# Substitutions at the interface between a nanobody and Rpo7

Rpo7 is a subunit of the DNA-directed RNA polymerase of Archaea. The site considered here is formed mainly by β-strands, together with a short helical segment and a few loop residues.

Target sequence: MFKLVTLEDTIRIPPEKFGQPIESVGYEQLRMKYEGIVDEELGYVIAVIDIKVNPVGKIIPGDGATFHKVTFSLLTFYPIIHEIVEGEVVEIAEFGAFVRIGPIDALLHVSQLMDDFITYDEKQGVLMGKETKRTLTTGDPVRVRITAVSLGRGGSGKIGVTARQPFLGKFEWIEQEIAQISGKEAEQTKPEQAESEEKGE

Starting nanobody, 116 residues: EVKLVESGGGLVQPGGSLRLSCAASGSDNTIDLFGWYRQTPGKQRDLVADIAYNGSTRYGDSVKGRFTISRDNTKNTVYLQMNSLKPEDTAVYYCYGGGFIDDNYWGQGTQVTVSS

Here is the predicted structure of the unmutated complex.
């Protein structure tokens, strides 16, 4: 879930930067401090926006810099256990796939991919169901449920997802599942509507 | 940087049991995927089992029902409980830690020998 979080902090403007716009100095400090971090309360911090620096600074004896209060917003993403999200496969491995959901990547383990025996084709970079002939590769759009979240310090979190529930997985599989419920999918002997055309590169 | 340290290998009689462990150190981050692989001389490394952060598991065909992989996410540690050991299980067992792109770590290996 994407959020805007409003915070207050203090920035330090050193004498060598007195000639620069105060908001530019503040933005760079806040960006260095907050952007790209993973925090247990904030989640994933994407961007610093809407900075307002108090132009009246404070001086601490022994320091030539000025200290200014600043109010700003963080654009964040917070992964929620059990939330259904959509993403894109960014990497295929023998043990599963990495799915990009918003600003973060999650592991879709091969046991959570589908109810089938899975084979891995390293040359083509494809995971394939032996019985279903369903395939997953880089670039495929998927719907998954978040099943595990660990948000730690140090700039990385661990997110696990599953596609092994009704109406989850690759979008084309979901469309086939919906069509099967309507009782019409067995009639599709014509060319598939899949967009595997070379000209779409 | 992540370092994987294996323990628990050794010599055991057929039908016996061993428990391997592997601890990840040197990082605040947990490992997305832990795995155990084994290698006999002249052969490639074979998957024994792996386990994702959310507890999802996969087993090699020759070990299903005899081996159990587990992990303790608070200790960044993976375990392999090996029961009903056979001479064919004799190999060097390697701990694998994988994650997001370009995170591939291997332990030094621990010898497991099943012999009377």

All structures and changes in binding described here are computed, not measured. Numbering runs sequentially along each chain and follows no antibody scheme. Each mutant is compared with its parent, the best design up to that point. Substitutions are always in the nanobody, whose binding loops are CDR1, CDR2 and CDR3.

## 1. Y53W

Tyr53 in CDR2 rests against target Ala148 and Ser150 and hydrogen-bonds to the serine. Against the parent, Y53W likely loses heavily on binding. The mutant has no reliable bound position, so its contacts are unknown. In this parent, the tyrosine hydroxyl may help to locate the loop.

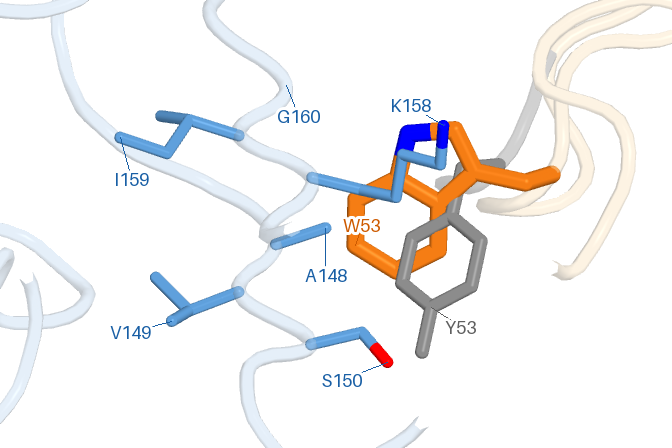
Y53W near target Ala148, Ser150 and Lys158, with the old side chain gray, the new one orange and target residues blue. These views use one predicted model apiece and draw its polar contacts as dashes; the text goes by what most predictions agree on, which may be fewer bonds.

## 2. S56R/F100H/I101V

Ser56 in CDR2 touches target His109 and hydrogen-bonds to Gln112. In CDR3, Phe100 meets target Phe98 and Asp105, and Ile101 meets target Glu91. The mutant's predicted binding is far weaker than the parent's. No dependable complex emerges, and the effects of the three substitutions cannot be separated.

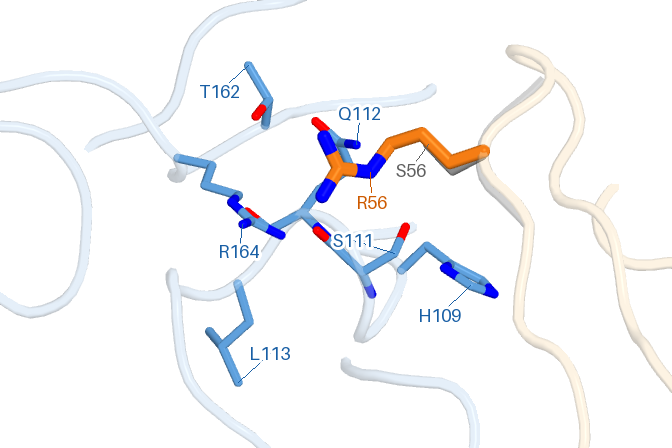
S56R, overlaid on the parent's pose, near target His109, Gln112 and Arg164.

## 3. N29D/Y53W/G99L

Asn29 in CDR1 has no steady partner, Tyr53 engages target Ala148 and Ser150, and Gly99 in CDR3 grazes target Phe98. If these substitutions were made, binding would probably be severely compromised. The mutant's placement is uncertain. Since Y53W alone does similar damage, little can be inferred about the other two.

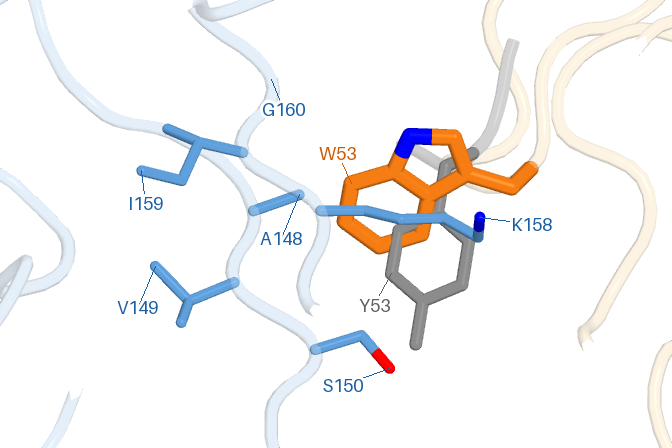
Y53W of the triple mutant beside target Ala148, Ser150 and Lys158.

## 4. D32N

Asp32 in CDR1 forms a salt bridge with target Lys158. Replacing the acid with its amide seems about neutral for predicted binding, and the parent is kept. Asn32 loses the bridge but lies against target Lys158 and Leu107. Binder Ile101 gains target Phe98, while Phe100 loses target Asp105. The charge appears dispensable here, perhaps because the new packing compensates.

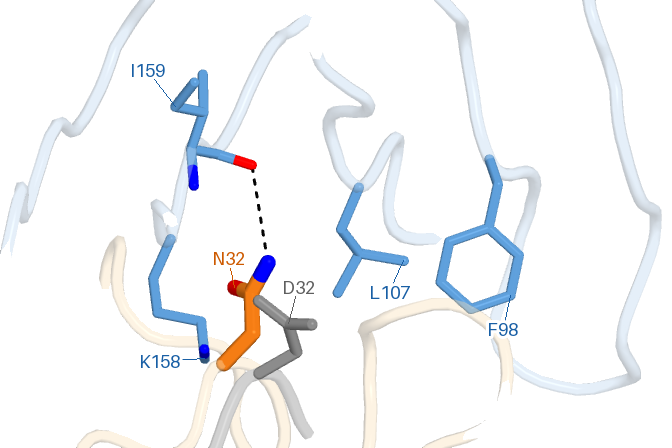
D32N among target Phe98, Leu107 and Lys158.

## 5. T30S/S56I/G99L

Thr30 in CDR1 leans on target Lys158, Ser56 engages target His109 and Gln112, and Gly99 only brushes target Phe98. The model indicates that this combination greatly weakens the interface. With no trustworthy bound structure, the loss cannot be traced to any one substitution.

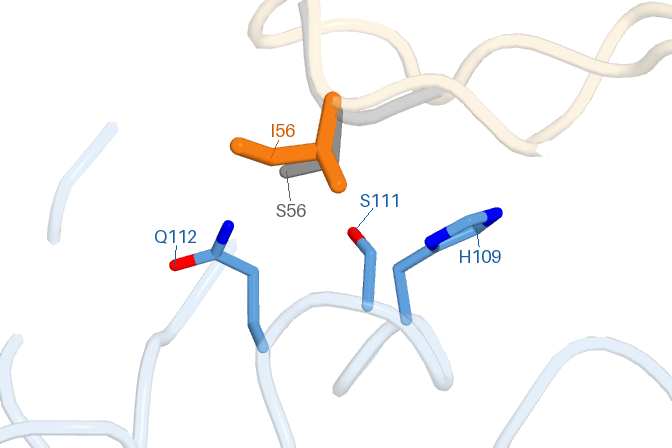
S56I, overlaid on the parent's pose, near target His109, Ser111 and Gln112.

## 6. R58I

Arg58 in CDR2 forms a salt bridge with target Glu94, hydrogen-bonds to its backbone and touches the neighbouring Phe95. The mutant is predicted to perform far worse than the parent, and it finds no clear binding orientation. Isoleucine can make neither polar interaction, which suggests that this parent depends on its link to target Glu94.

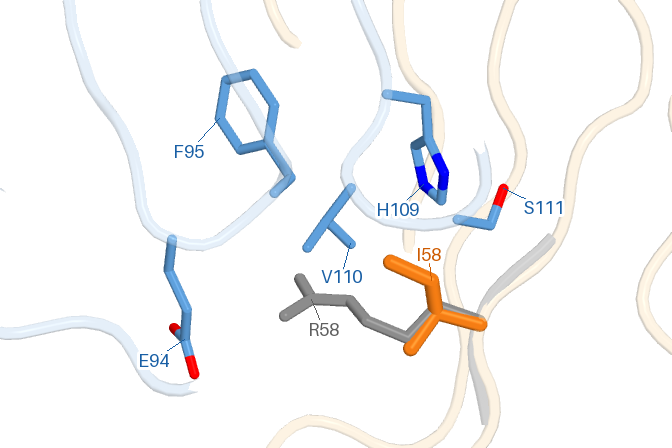
R58I, overlaid on the parent's pose, near target Glu94, Phe95 and Val110.

## 7. Y53T

Threonine keeps a hydroxyl but removes the ring with which Tyr53 reaches target Ala148 and Ser150. In the prediction, Y53T loses to the parent by a wide margin, and its contacts are unresolved. A hydroxyl on so short a side chain probably cannot replace the reach and surface of tyrosine.

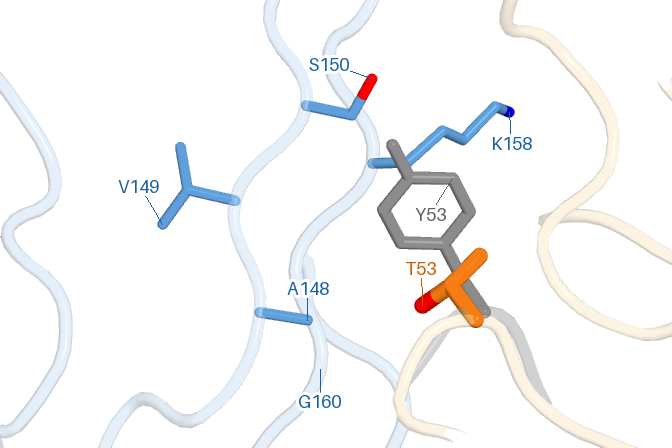
Y53T beside target Ala148, Ser150 and Lys158.

## 8. N54D/S56I/F100G

Asn54 and Ser56 in CDR2 hydrogen-bond to target Thr147 and Gln112, respectively, while Phe100 covers target Phe98 and Asp105. Computed binding is much weaker in the mutant, which has no settled position on the target. Removing the ring or adding a charge could each be costly, but neither effect is isolated.

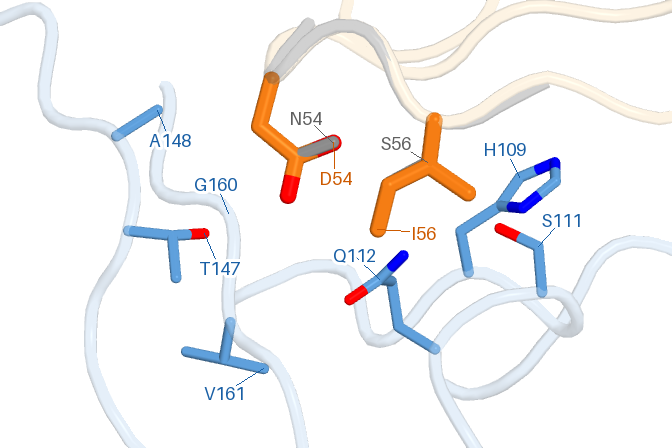
N54D/S56I, overlaid on the parent's pose, near target His109, Gln112 and Thr147.

## 9. L33R

Leu33 in CDR1 sits against target Phe95 and Leu107. With arginine in its place, binding would be expected to suffer greatly. No reliable complex is obtained. A plausible cause is the cost of burying a long, charged side chain against two nonpolar ones.

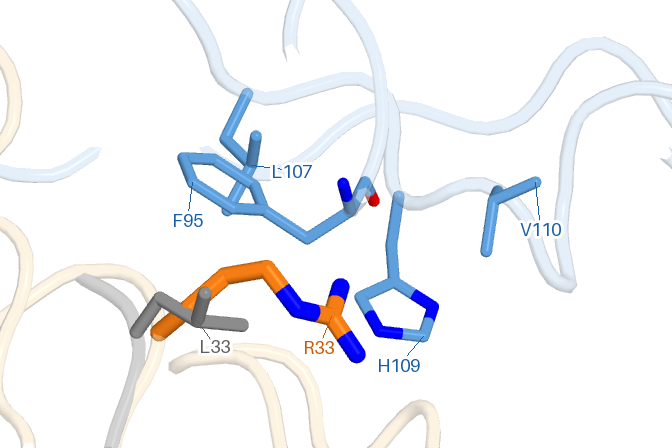
L33R, overlaid on the parent's pose, near target Phe95, Leu107 and His109.

## 10. N29D

Binder Asn29, which has no steady target contact, now changes alone. N29D seems to help predicted binding, and this mutant becomes the parent. Asp29 hydrogen-bonds to target Ser156, and target Glu91 gains packing from binder Phe100 and a hydrogen bond from the backbone of Ile101. A carboxylate probably suits this spot because it accepts hydrogen bonds well and lies near the target's basic Arg153 and Lys158.

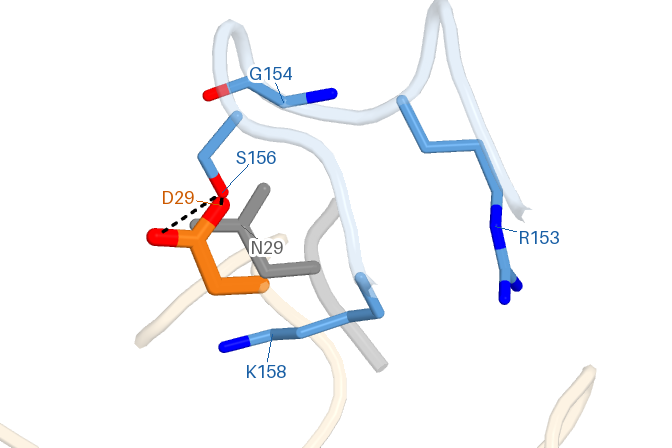
N29D near target Arg153, Ser156 and Lys158.

## 11. T30R/Y53M/Y96D

Thr30 makes a backbone hydrogen bond to target Lys158, Tyr53 engages target Ala148, Ser150 and Lys158, and Tyr96 in CDR3 lies against target Phe95. As modelled, these substitutions sharply weaken the interface.

The nanobody shifts, losing packing against target Gly160, Glu94 and Glu91. Arg30 scarcely reaches target Lys158, Met53 still packs but lacks the hydrogen bond to target Ser150, and Asp96 has no stable partner. Repulsion between arginine and lysine and the loss of an aromatic contact may both contribute.

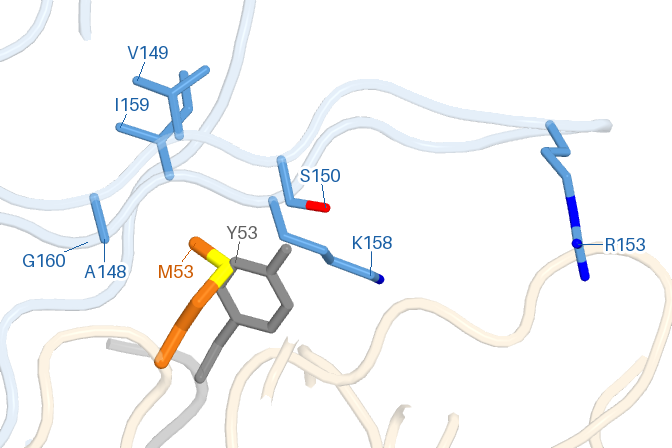
Y53M beside target Ala148, Ser150, Lys158 and Ile159.

## 12. G99Y

Gly99 makes only glancing contact with target Glu91, Phe95 and Phe98. G99Y performs far worse than the parent in the calculation, and its bound arrangement is uncertain. CDR3 may lack room for a large side chain here or may need glycine's flexible backbone. Either reading also fits the two mutants containing G99L.

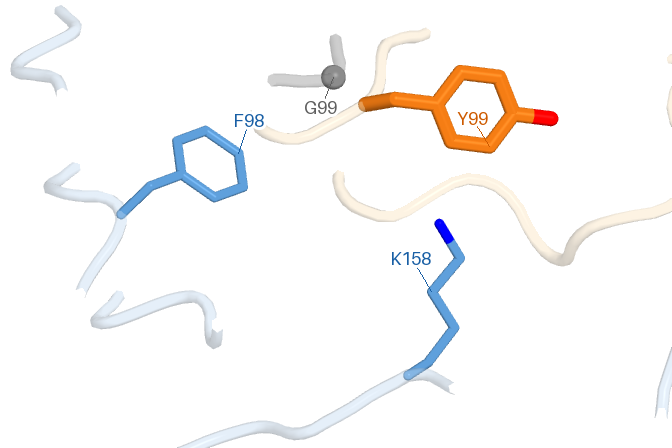
G99Y, overlaid on the parent's pose, near target Phe98 and Lys158.

## 13. N54F

Asn54 hydrogen-bonds to target Thr147 and touches Gly160. Against the parent, N54F is predicted to win on binding, and it is carried forward with N29D.

Phe54 spreads across two target strands, from Ala148 to Ser150 and from Lys158 to Gly160. Binder Asp29 gains a salt bridge with target Lys158, while Tyr53 gives up target Ala148. The small alanine and glycine probably leave a shallow surface on which a flat ring gains more than the hydrogen bond provided.

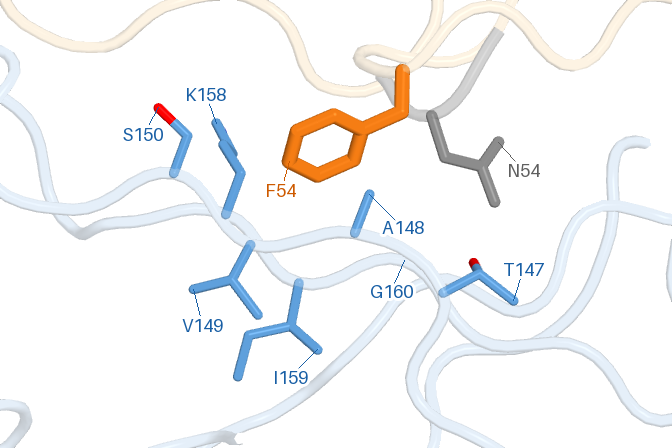
N54F among target Thr147, Ala148, Ser150, Lys158 and Gly160.

## 14. Y53W/I101P/D102G

Tyr53 now rests on target Ser150 and Lys158 without its earlier hydrogen bond. Ile101 holds target Glu91 through packing and a backbone hydrogen bond, and its CDR3 neighbour Asp102 has no steady partner. Predicted binding is stronger in this mutant, which becomes the parent.

Trp53 covers target Ala148, Val149, Ser150, Lys158 and Ile159, while Phe54 leaves three of these residues and reaches target Leu107. Pro101 hardly meets target Glu91, but Gly102 takes over the backbone hydrogen bond. Thr30 adds packing against target Lys158, and Ser56 regains its hydrogen bond to target Gln112.

Tryptophan, harmful in the starting design, may be accommodated because its neighbour has changed and no tyrosine hydrogen bond remains to be lost. The gain can only be assigned to the three substitutions together.

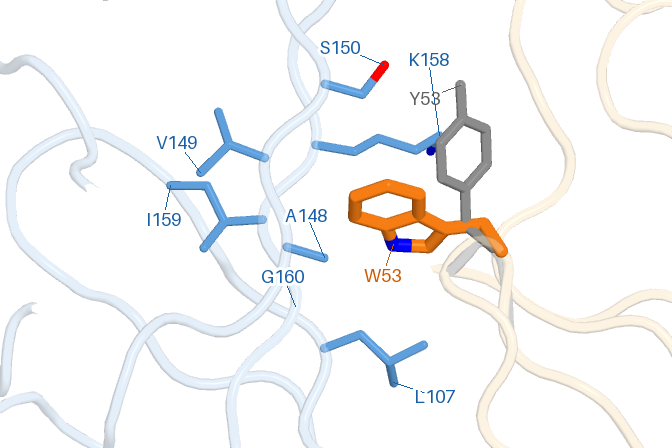
Y53W among target Ala148, Val149, Ser150, Lys158 and Ile159.

## 15. T30Y/R58L/F100H

Thr30 engages target Lys158, Arg58 now touches only target Val110, and Phe100 lies against target Val90, Glu91, Phe98 and Asp105. If these substitutions were made, binding would be expected to change little, so the parent stays.

Tyr30 keeps target Lys158, reaches Arg153 and hydrogen-bonds to Ser150. Leu58 retains target Val110, and Phe54 adds target His109. His100 loses target Val90 but hydrogen-bonds to Glu91 and Asp105. Arg58 may be replaceable because its salt bridge is already absent, although gains and losses could also cancel.

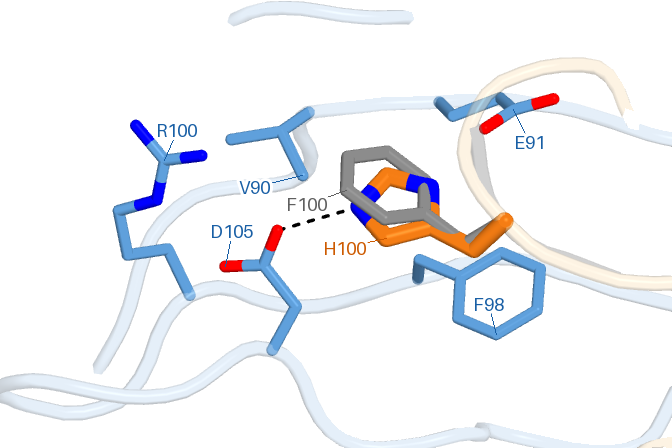
F100H near target Val90, Glu91, Phe98 and Asp105.

## 16. D50Q/A52H/P101R

In CDR2, Asp50 hydrogen-bonds to target His109 and Ala52 fits against it, while Pro101 in CDR3 skims target Glu91. The model has this combination severely weakening the interface and offers no reliable structure. Crowding around the target histidine is a possible cause, but an effect of Arg101 cannot be excluded.

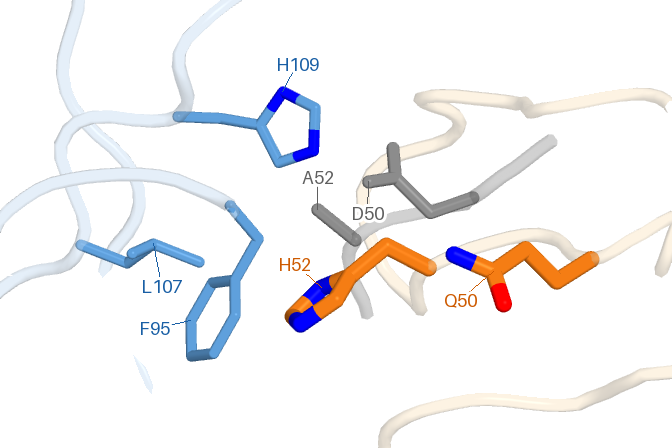
D50Q/A52H beside target Phe95, Leu107 and His109.

## 17. S56I

Ser56 touches target His109 and hydrogen-bonds to Gln112. The mutant is predicted to perform on par with the parent, which is retained. Ile56 packs against both residues, and target His109 gains contact with binder Arg58 while losing Ala52. Added packing may offset the missing hydrogen bond. This hints that S56I is not the main fault in mutants 5 and 8, though their parent differs.

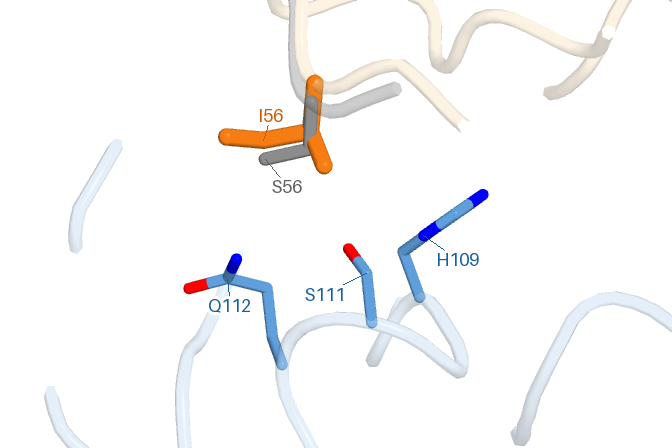
S56I beside target His109, Ser111 and Gln112.

## The best design and what the target favors

The best design is mutant 14, which carries N29D/Y53W/N54F/I101P/D102G. Its interface is modelled with confidence, and it is predicted to bind far better than the starting nanobody.

Final sequence: EVKLVESGGGLVQPGGSLRLSCAASGSDDTIDLFGWYRQTPGKQRDLVADIAWFGSTRYGDSVKGRFTISRDNTKNTVYLQMNSLKPEDTAVYYCYGGGFPGDNYWGQGTQVTVSS

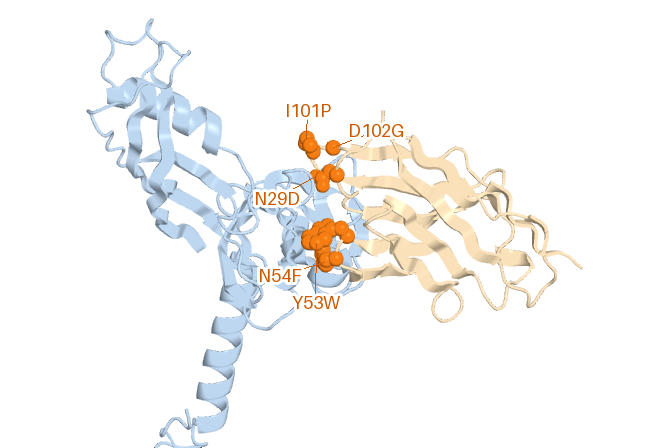
The final complex, with the target pale blue, the binder pale orange and side chains that differ from the start as orange spheres.

The predictions favor aromatic side chains in CDR2 over the target strands bearing Ala148 and Gly160, and an acid in CDR1 near target Ser156 and Lys158. Binder Phe54 and Asp29 have the clearest support, since each helps as a single substitution. Trp53 is favored only in a design that already has both, and together with Pro101 and Gly102, whose backbone holds target Glu91.

Elsewhere, binder Leu33 and Tyr96 supply nonpolar surface for target Phe95, and a ring at position 100 meets target Phe98. Binder Asp50 and the small Ala52 accommodate target His109, while framework Tyr37 hydrogen-bonds to target Glu94. In the parents tested, position 32 accepts asparagine, position 56 accepts isoleucine, and T30Y/R58L/F100H is tolerated as a set.

The predictions disfavor arginine at binder position 33, bulk at 99, threonine at 53, and replacing Arg58 while it still pairs with target Glu94. Because a position can respond differently once its neighbours change, each substitution is best judged against the contacts of its own parent.